Target, a DUF2087 domain-containing protein from Lactobacillus amylovorus: MNIDNFFKNGKLIVIPRKKKAKEELFHILASKFQYDKSYNEKEVNNILVKTYDDYALLRRYLVDTGYLKRDLYGKHYWRIKKSK

Starting binder, a nanobody (VHH) numbered sequentially along its chain: QVQLQESGGGLVQSGGSLRLSCAASRNILSLILIGWYRQAPGNQRELVASIDSEGSILYVDSVKGRFTISRDIAENTVYLQMNSLNPEDTAVYYCKGFEALWNTLLYYWGKGTQVTVSS

A model of the two together, with the target as the first chain:
């Protein structure tokens, strides 16, 4: 599945539904975050909105898939190293 | 804006190995992610493996345990070591790089290198 079909002018126009395309997309999105850095929610949103207007949806996917973690109150986010 | 050049393809017997190289015209750390893709006749290009500037790696299930993506930052080169090759791995292999520029995600394709695996 070619992920390029989901982008127009560097912006995501729809989130892929198929597993392989989603995995590719979320690795690309996770690549925008540095390891060993704490982000507040506004900073995370500012990074993600550059790709997709519904940045909260992307943020939730990144946390649910384990690319990001957050503390109990959602004040701090970190990029997590995923094992194979 | 970024030139990517693949090499290392060729003809190999089933069970054999090849190492592909993707040389970049600029520092590969300026790209947020570089990936290998392949296209068999009649199919669309499909992801094989990718590595980001922080060293995070993704493999598709069909190549896990057989292929290894790596990089040499000093040589501006990303590699794909392909072991235990079978005829279904026959494809043109492409390098693709992603760059975040002015909040826009840009991507660049290499020209491809043919890998042919004979039975």
């Amino acid at each position: 599945m070619n992920i390029d079909n989901f982008f127009k002018n560097g912006k995501l126009i729809v989130i892929p539904r198929k597993k392989k395309a989603k995995e590719e997309l979320f690795h690309i999105l996770a690549s925008k975050f540095q390891y060993d850095k704490s982000y507040n929610e506004k900073e995370v949103n500012n990074i993600l909105v550059k790709t997709y207007d519904d940045y909260a949806l992307l943020r939730r996917y990144l946390v649910d898939t384990g690319y990001l973690k957050r503390d109990l109150y959602g004040k701090h986010y970190w990029r997590i190293k995923k094992s194979k | 804006q970024v030139q990517l050049q693949e090499s290392g393809g060729g003809l190999v017997q089933s069970g054999g190995s090849l190492r592909l190289s993707c040389a970049a015209s600029r520092n590969i750390l300026s790209l947020i992610l570089i990936g290998w893709y392949r296209q068999a006749p009649g199919n669309q290009r499909e992801l094989v493996a990718s590595i980001d500037s922080e060293g995070s790696i993704l493999y598709v299930d069909s190549v896990k345990g057989r292929f290894t993506i790596s990089r040499d930052i000093a040589e501006n080169t990303v590699y794909l070591q392909m072991n235990s090759l079978n005829p279904e791995d026959t494809a043109v292999y492409y390098c693709k790089g992603f760059e975040a520029l002015w909040n826009t995600l840009l991507y660049y394709w290499g020209k491809g290198t043919q890998v042919t695996v004979s039975s």

The site was largely helical, with target E23, E24, H27, I28 and S31 along one stretch, flanked by residues including D4, F7, Q34, Y35, K50 and R79. The binder approached with all three CDRs and part of its framework. All structures and binding changes described here were predicted by a computational model, not observed. Each mutant was made from, and compared with, the best binder so far, termed the reference.

## Mutant 1: E54D

Binder E54, in CDR2, lay against target Q34 and Y35. In short, E54D was predicted to bind far worse. No reliable pose emerged; aspartate may have been too short to cover these residues.

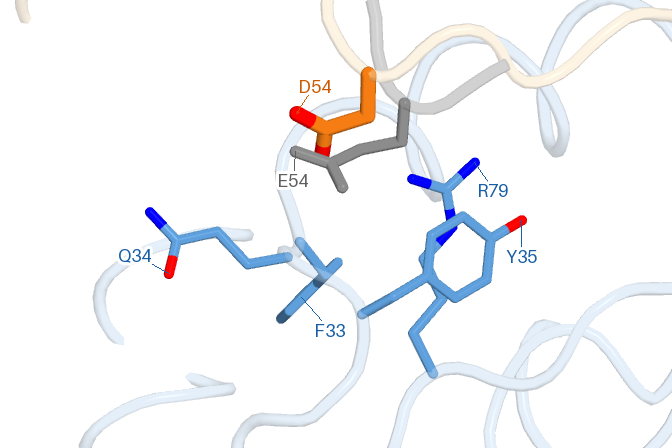
E54D beside target F33, Q34, Y35 and R79, with the old side chain gray, the new one orange and the target blue. Dashes in these pictures mark polar contacts in a single prediction; some don't hold up in repeat predictions, and the text doesn't count them.

## Mutant 2: I32V

Binder I32, in CDR1, grazed target I28, S31 and K32. Predicted binding was greatly diminished by I32V. The complex could not be modelled with confidence, and such marginal contacts did not explain the loss.

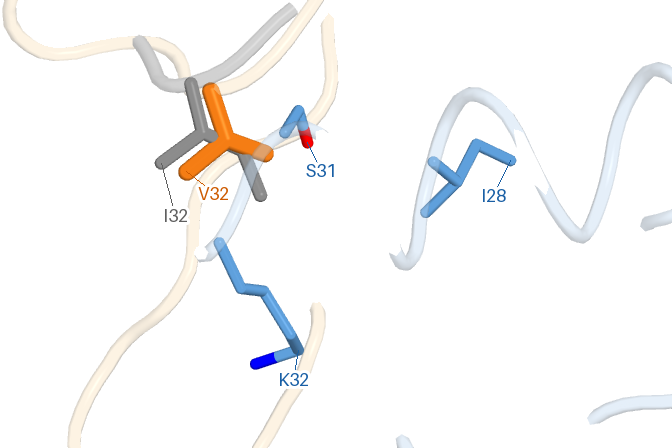
I32V with target I28, S31 and K32.

## Mutant 3: D52E

Binder D52, in CDR2, rested on target S31 and formed a salt bridge with R79. Assessed against the target, D52E showed a large loss in predicted affinity. Its placement was uncertain. Because the charge was conserved, side-chain length probably mattered.

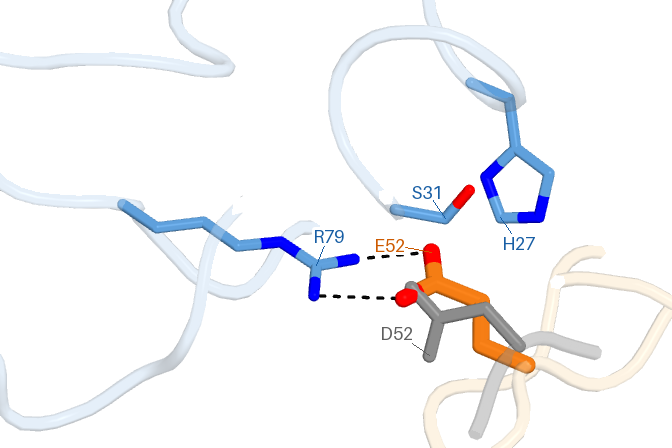
D52E with target H27, S31 and R79.

## Mutant 4: L58H

Binder L58, in CDR2, leaned on target E23 and H27. With L58H, modelled binding moved sharply downward. No dependable pose was found; a polar ring may have been a poor substitute for leucine's branched, nonpolar surface.

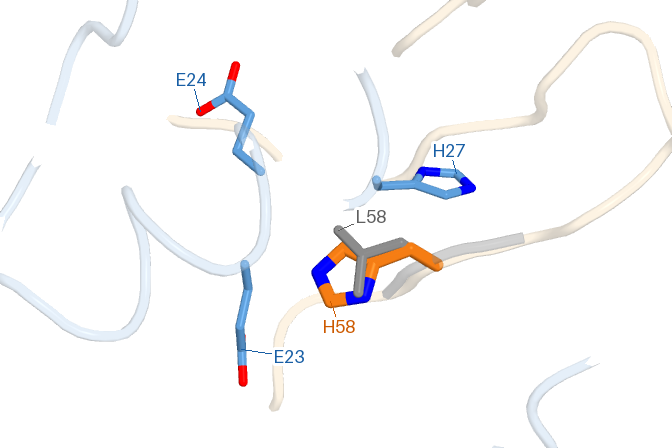
L58H laid onto the reference pose, with target E23, E24 and H27.

## Mutant 5: S50A

Binder S50, in CDR2, hydrogen-bonded to target H27. Briefly, much weaker binding was expected for S50A. The binding mode was unresolved, but alanine differs only in lacking the hydroxyl, suggesting that this bond was important.

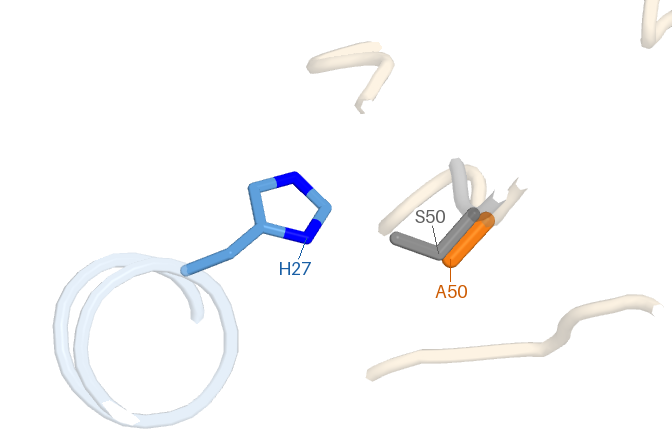
S50A with target H27.

## Mutant 6: K96G

Binder K96, in CDR3, formed a salt bridge with target D4. K96G diminished predicted binding. Glycine made no lasting contact, and binder L33 and Y37 lost their packing on target S31 and E24, respectively. The charge pair may have steadied the wider interface.

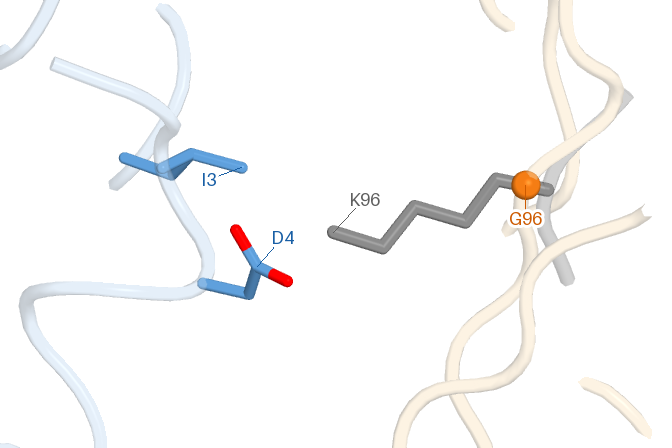
K96G with target I3 and D4.

## Mutant 7: S50K and L105H

Binder S50 bonded to target H27, while L105, in CDR3, sat against target F7. Together, S50K and L105H gave a large loss in computed affinity. No credible pose resulted. Either the missing hydroxyl or a polar ring beside F7 could have been responsible.

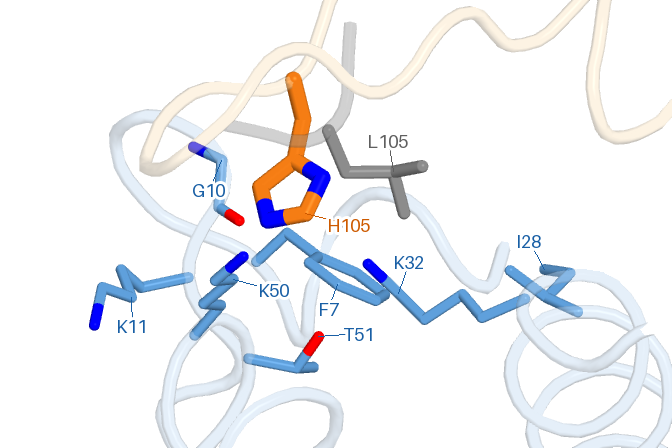
L105H laid onto the reference pose, with target residues including F7, G10, I28 and K32.

## Mutant 8: L105V

Binder L105 made a hydrophobic contact with target F7. For L105V alone, the direction of predicted binding was steeply downward. The pose was again uncertain; valine, though nonpolar, may have lacked the necessary reach.

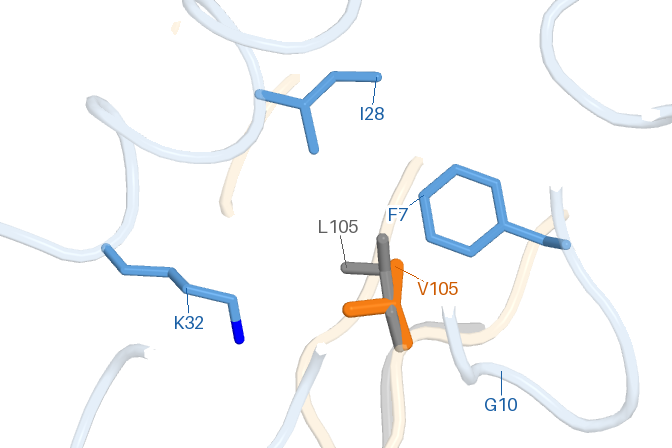
L105V with target F7, G10, I28 and K32.

## Mutant 9: N103S

Binder N103, in CDR3, hydrogen-bonded to target K50. In brief, N103S was expected to leave binding about the same. Serine only brushed K50, so the original bond appeared to contribute little.

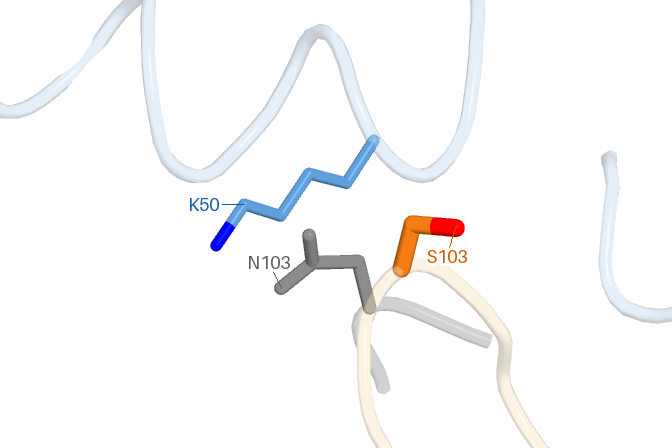
N103S with target K50.

## Mutant 10: E54Y and A100E

Binder E54 contacted target Q34 and Y35, whereas A100, in CDR3, had no consistent partner. Predicted binding was enhanced by E54Y with A100E, and this mutant became the reference.

Y54 kept the Q34 and Y35 packing, and E100 formed a salt bridge with target K32. Binder D61 also paired with target K19, and binder L105 reached target G10 and I28, while binder L33 left target S31. A broad aromatic surface and a new charge pair were both plausible causes, but neither mutation was tested alone.

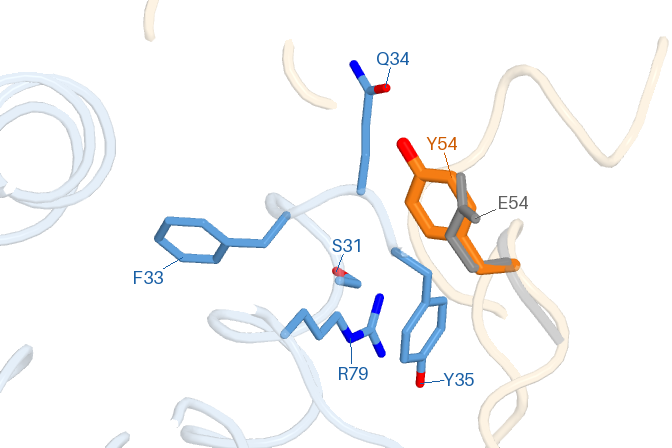
E54Y with target S31, F33, Q34, Y35 and R79.

## Mutant 11: Y54R

Binder Y54 lay over target Q34 and Y35. Evaluated against the target, Y54R lost predicted affinity. Arginine retained that packing, contacted target F33 and hydrogen-bonded to its backbone, but brought positive charge close to target R79. Binder S56 lost its hydrogen bond to R79. Repulsion probably outweighed the new bond.

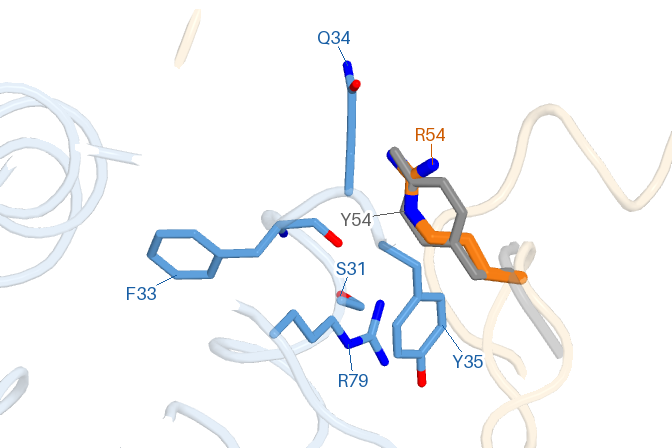
Y54R with target S31, F33, Q34, Y35 and R79.

## Mutant 12: I32T and L58Q

Binder I32 skimmed target I28, S31 and K32, and L58 covered target E23 and H27. With I32T and L58Q, computed binding fell steeply.

T32 settled against S31. Q58 touched and hydrogen-bonded to H27 but left E23. Contacts of binder D61, L105 and W109 with target K19, I28 and N2, respectively, also disappeared. The polar bond may not have replaced leucine's packing, although I32T could also have been responsible.

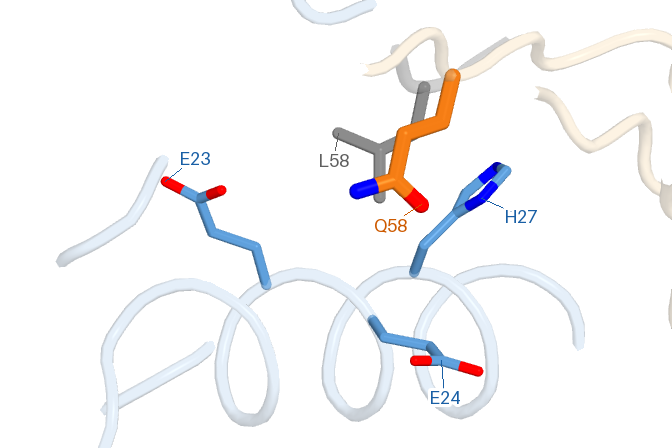
L58Q with target E23, E24 and H27.

## Mutant 13: F98W

Binder F98, in CDR3, rested against target I28. In short, F98W was predicted to bind better, and it became the reference, retaining Y54 and E100.

Tryptophan spanned target I3, F7 and I28, its larger ring probably filling this hydrophobic patch more completely. Binder N103 gained a backbone hydrogen bond to target K11, and binder T104 met target G10. Binder L105 gave up its packing on G10 and I28, and the salt bridge to target K19 was lost.

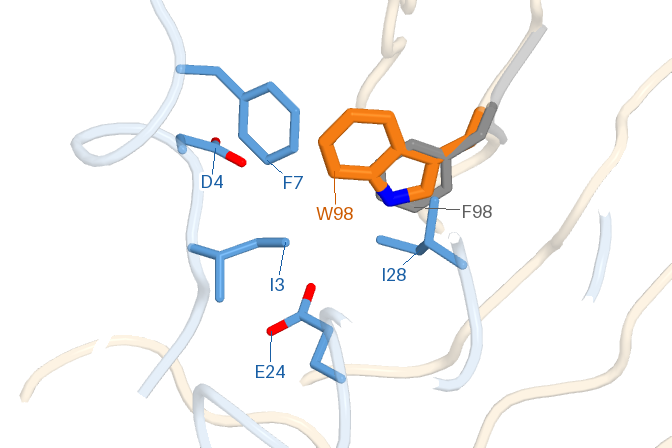
F98W with target I3, D4, F7, E24 and I28.

## Mutant 14: I32S

Binder I32 now made only glancing contact with target I28 and S31. Predicted binding was essentially unaffected by I32S. Serine grazed S31, and binder L105 regained target I28. Isoleucine thus seemed dispensable, leaving the earlier result with valine unexplained.

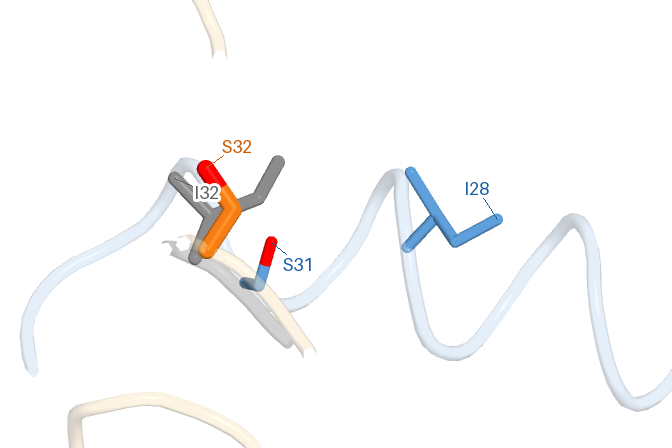
I32S with target I28 and S31.

## Mutant 15: I32L

The reference still carried I32, loosely adjoining target I28 and S31. Assessed against the target, I32L gained predicted affinity and became the reference. Leucine packed against target S31 and K32, although binder Y54 lost contact with target F33. Branching farther from the backbone may have let leucine fit the helix surface more closely.

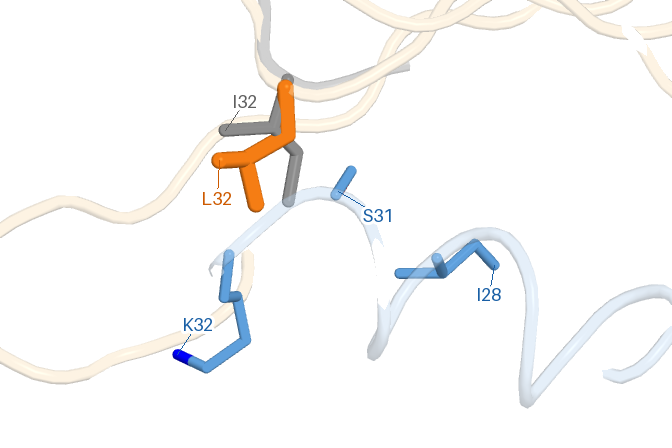
I32L with target I28, S31 and K32.

## Mutant 16: S50P

Binder S50 still hydrogen-bonded to target H27. For S50P, the modelled direction was sharply downward. Proline touched H27 without bonding to it, and binder S56 lost its bond to target R79. As with alanine, the missing hydroxyl was a likely cause, perhaps compounded by backbone strain.

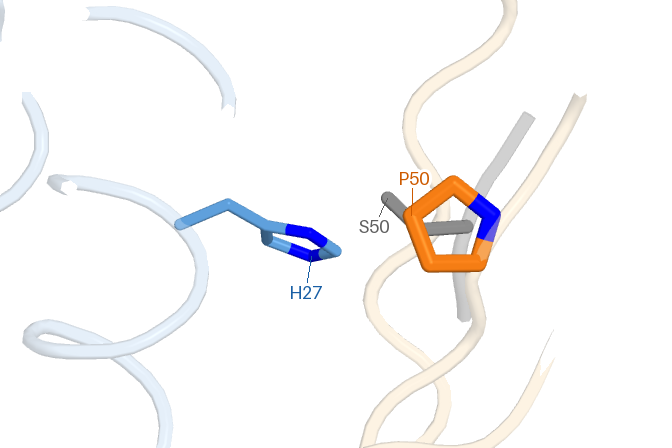
S50P with target H27.

## Mutant 17: Y54H

Binder Y54 covered target Q34 and Y35. Briefly, little change in binding was expected for Y54H, and tyrosine was retained. Histidine preserved the packing and hydrogen-bonded to the backbone of target F33. Either ring apparently sufficed, whereas arginine's extra bond had come with an unfavorable charge.

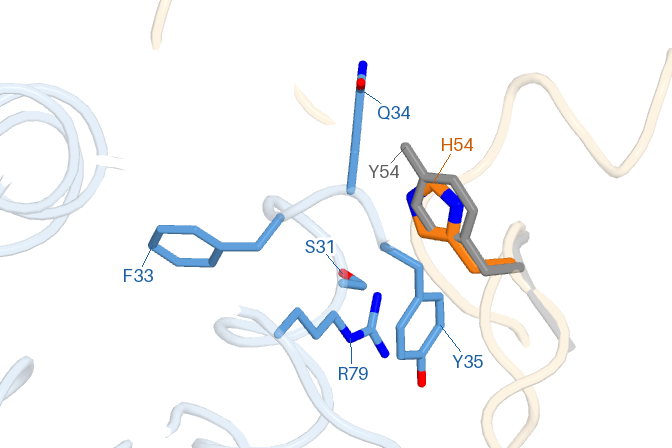
Y54H with target S31, F33, Q34, Y35 and R79.

## Mutant 18: D52Y and L58M

Binder D52 contacted target S31 and paired with R79, while L58 lay on target E23 and H27. D52Y with L58M greatly diminished predicted binding.

Y52 hydrogen-bonded to the side chain and backbone of H27 and packed against H27, S31 and R79, but the salt bridge was gone. M58 kept only H27. Binder S56 gained target Y35 but lost its backbone bond to H27, and binder L32 and R45 released target K32 and N2, respectively. Lost charge pairing and crowding were plausible causes, although the mutations were not separated.

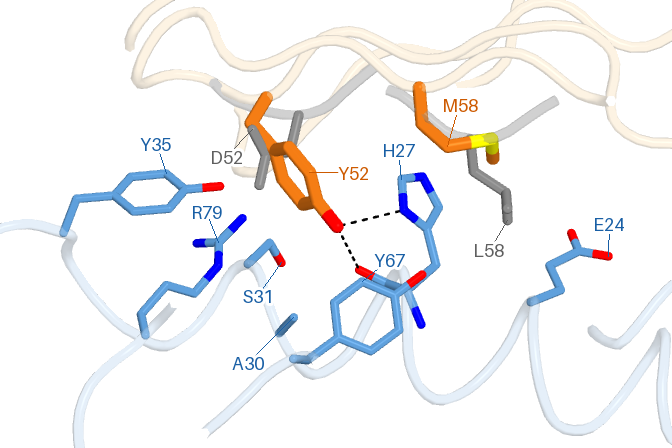
D52Y and L58M with target residues including E24, H27, S31, Y35 and R79.

## Mutant 19: L32Y

Binder L32 fitted against target S31 and K32. Evaluated against the target, L32Y showed a large loss in computed affinity. Tyrosine kept only K32, and its ring may have been too bulky to settle beside S31.

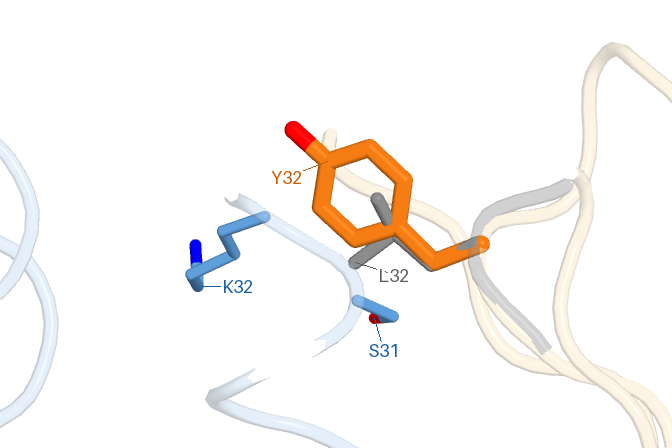
L32Y with target S31 and K32.

## Final design and target preferences

The best design was mutant 15, carrying I32L, E54Y, F98W and A100E. It was predicted to bind far better than the starting nanobody, with a confidently modelled interface.

Final sequence: QVQLQESGGGLVQSGGSLRLSCAASRNILSLLLIGWYRQAPGNQRELVASIDSYGSILYVDSVKGRFTISRDIAENTVYLQMNSLNPEDTAVYYCKGWEELWNTLLYYWGKGTQVTVSS

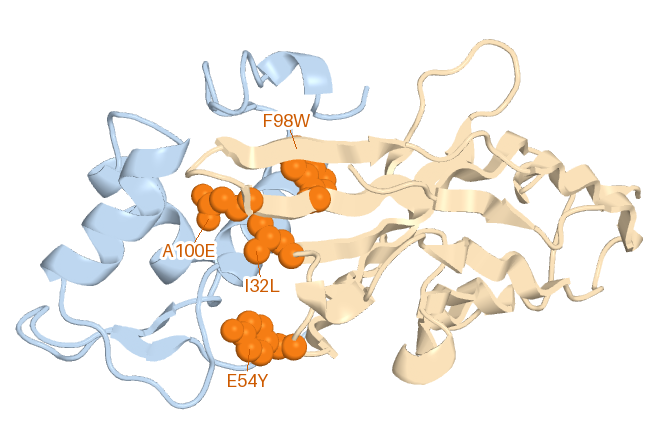
The final complex, with the target pale blue, the binder pale orange and side chains differing from the start shown as orange spheres.

The predictions favored a precise fit around target H27, with a serine hydroxyl at binder position 50 and leucine at 58. They also favored complementary charges: binder D52 opposite target R79, binder K96 opposite target D4 and possibly binder E100 opposite target K32.

On the hydrophobic patch, binder W98 was preferred across target I3, F7 and I28, supported by binder L105. Leucine suited binder position 32 against target S31 and K32, and tyrosine or histidine suited position 54 over target Q34 and Y35. Binder position 103 tolerated serine.

The predictions argued against removing the hydroxyl at binder position 50, lengthening the acid at 52, shortening the side chain at 105, or placing histidine at 58, glycine at 96, valine or tyrosine at 32, and aspartate or arginine at 54.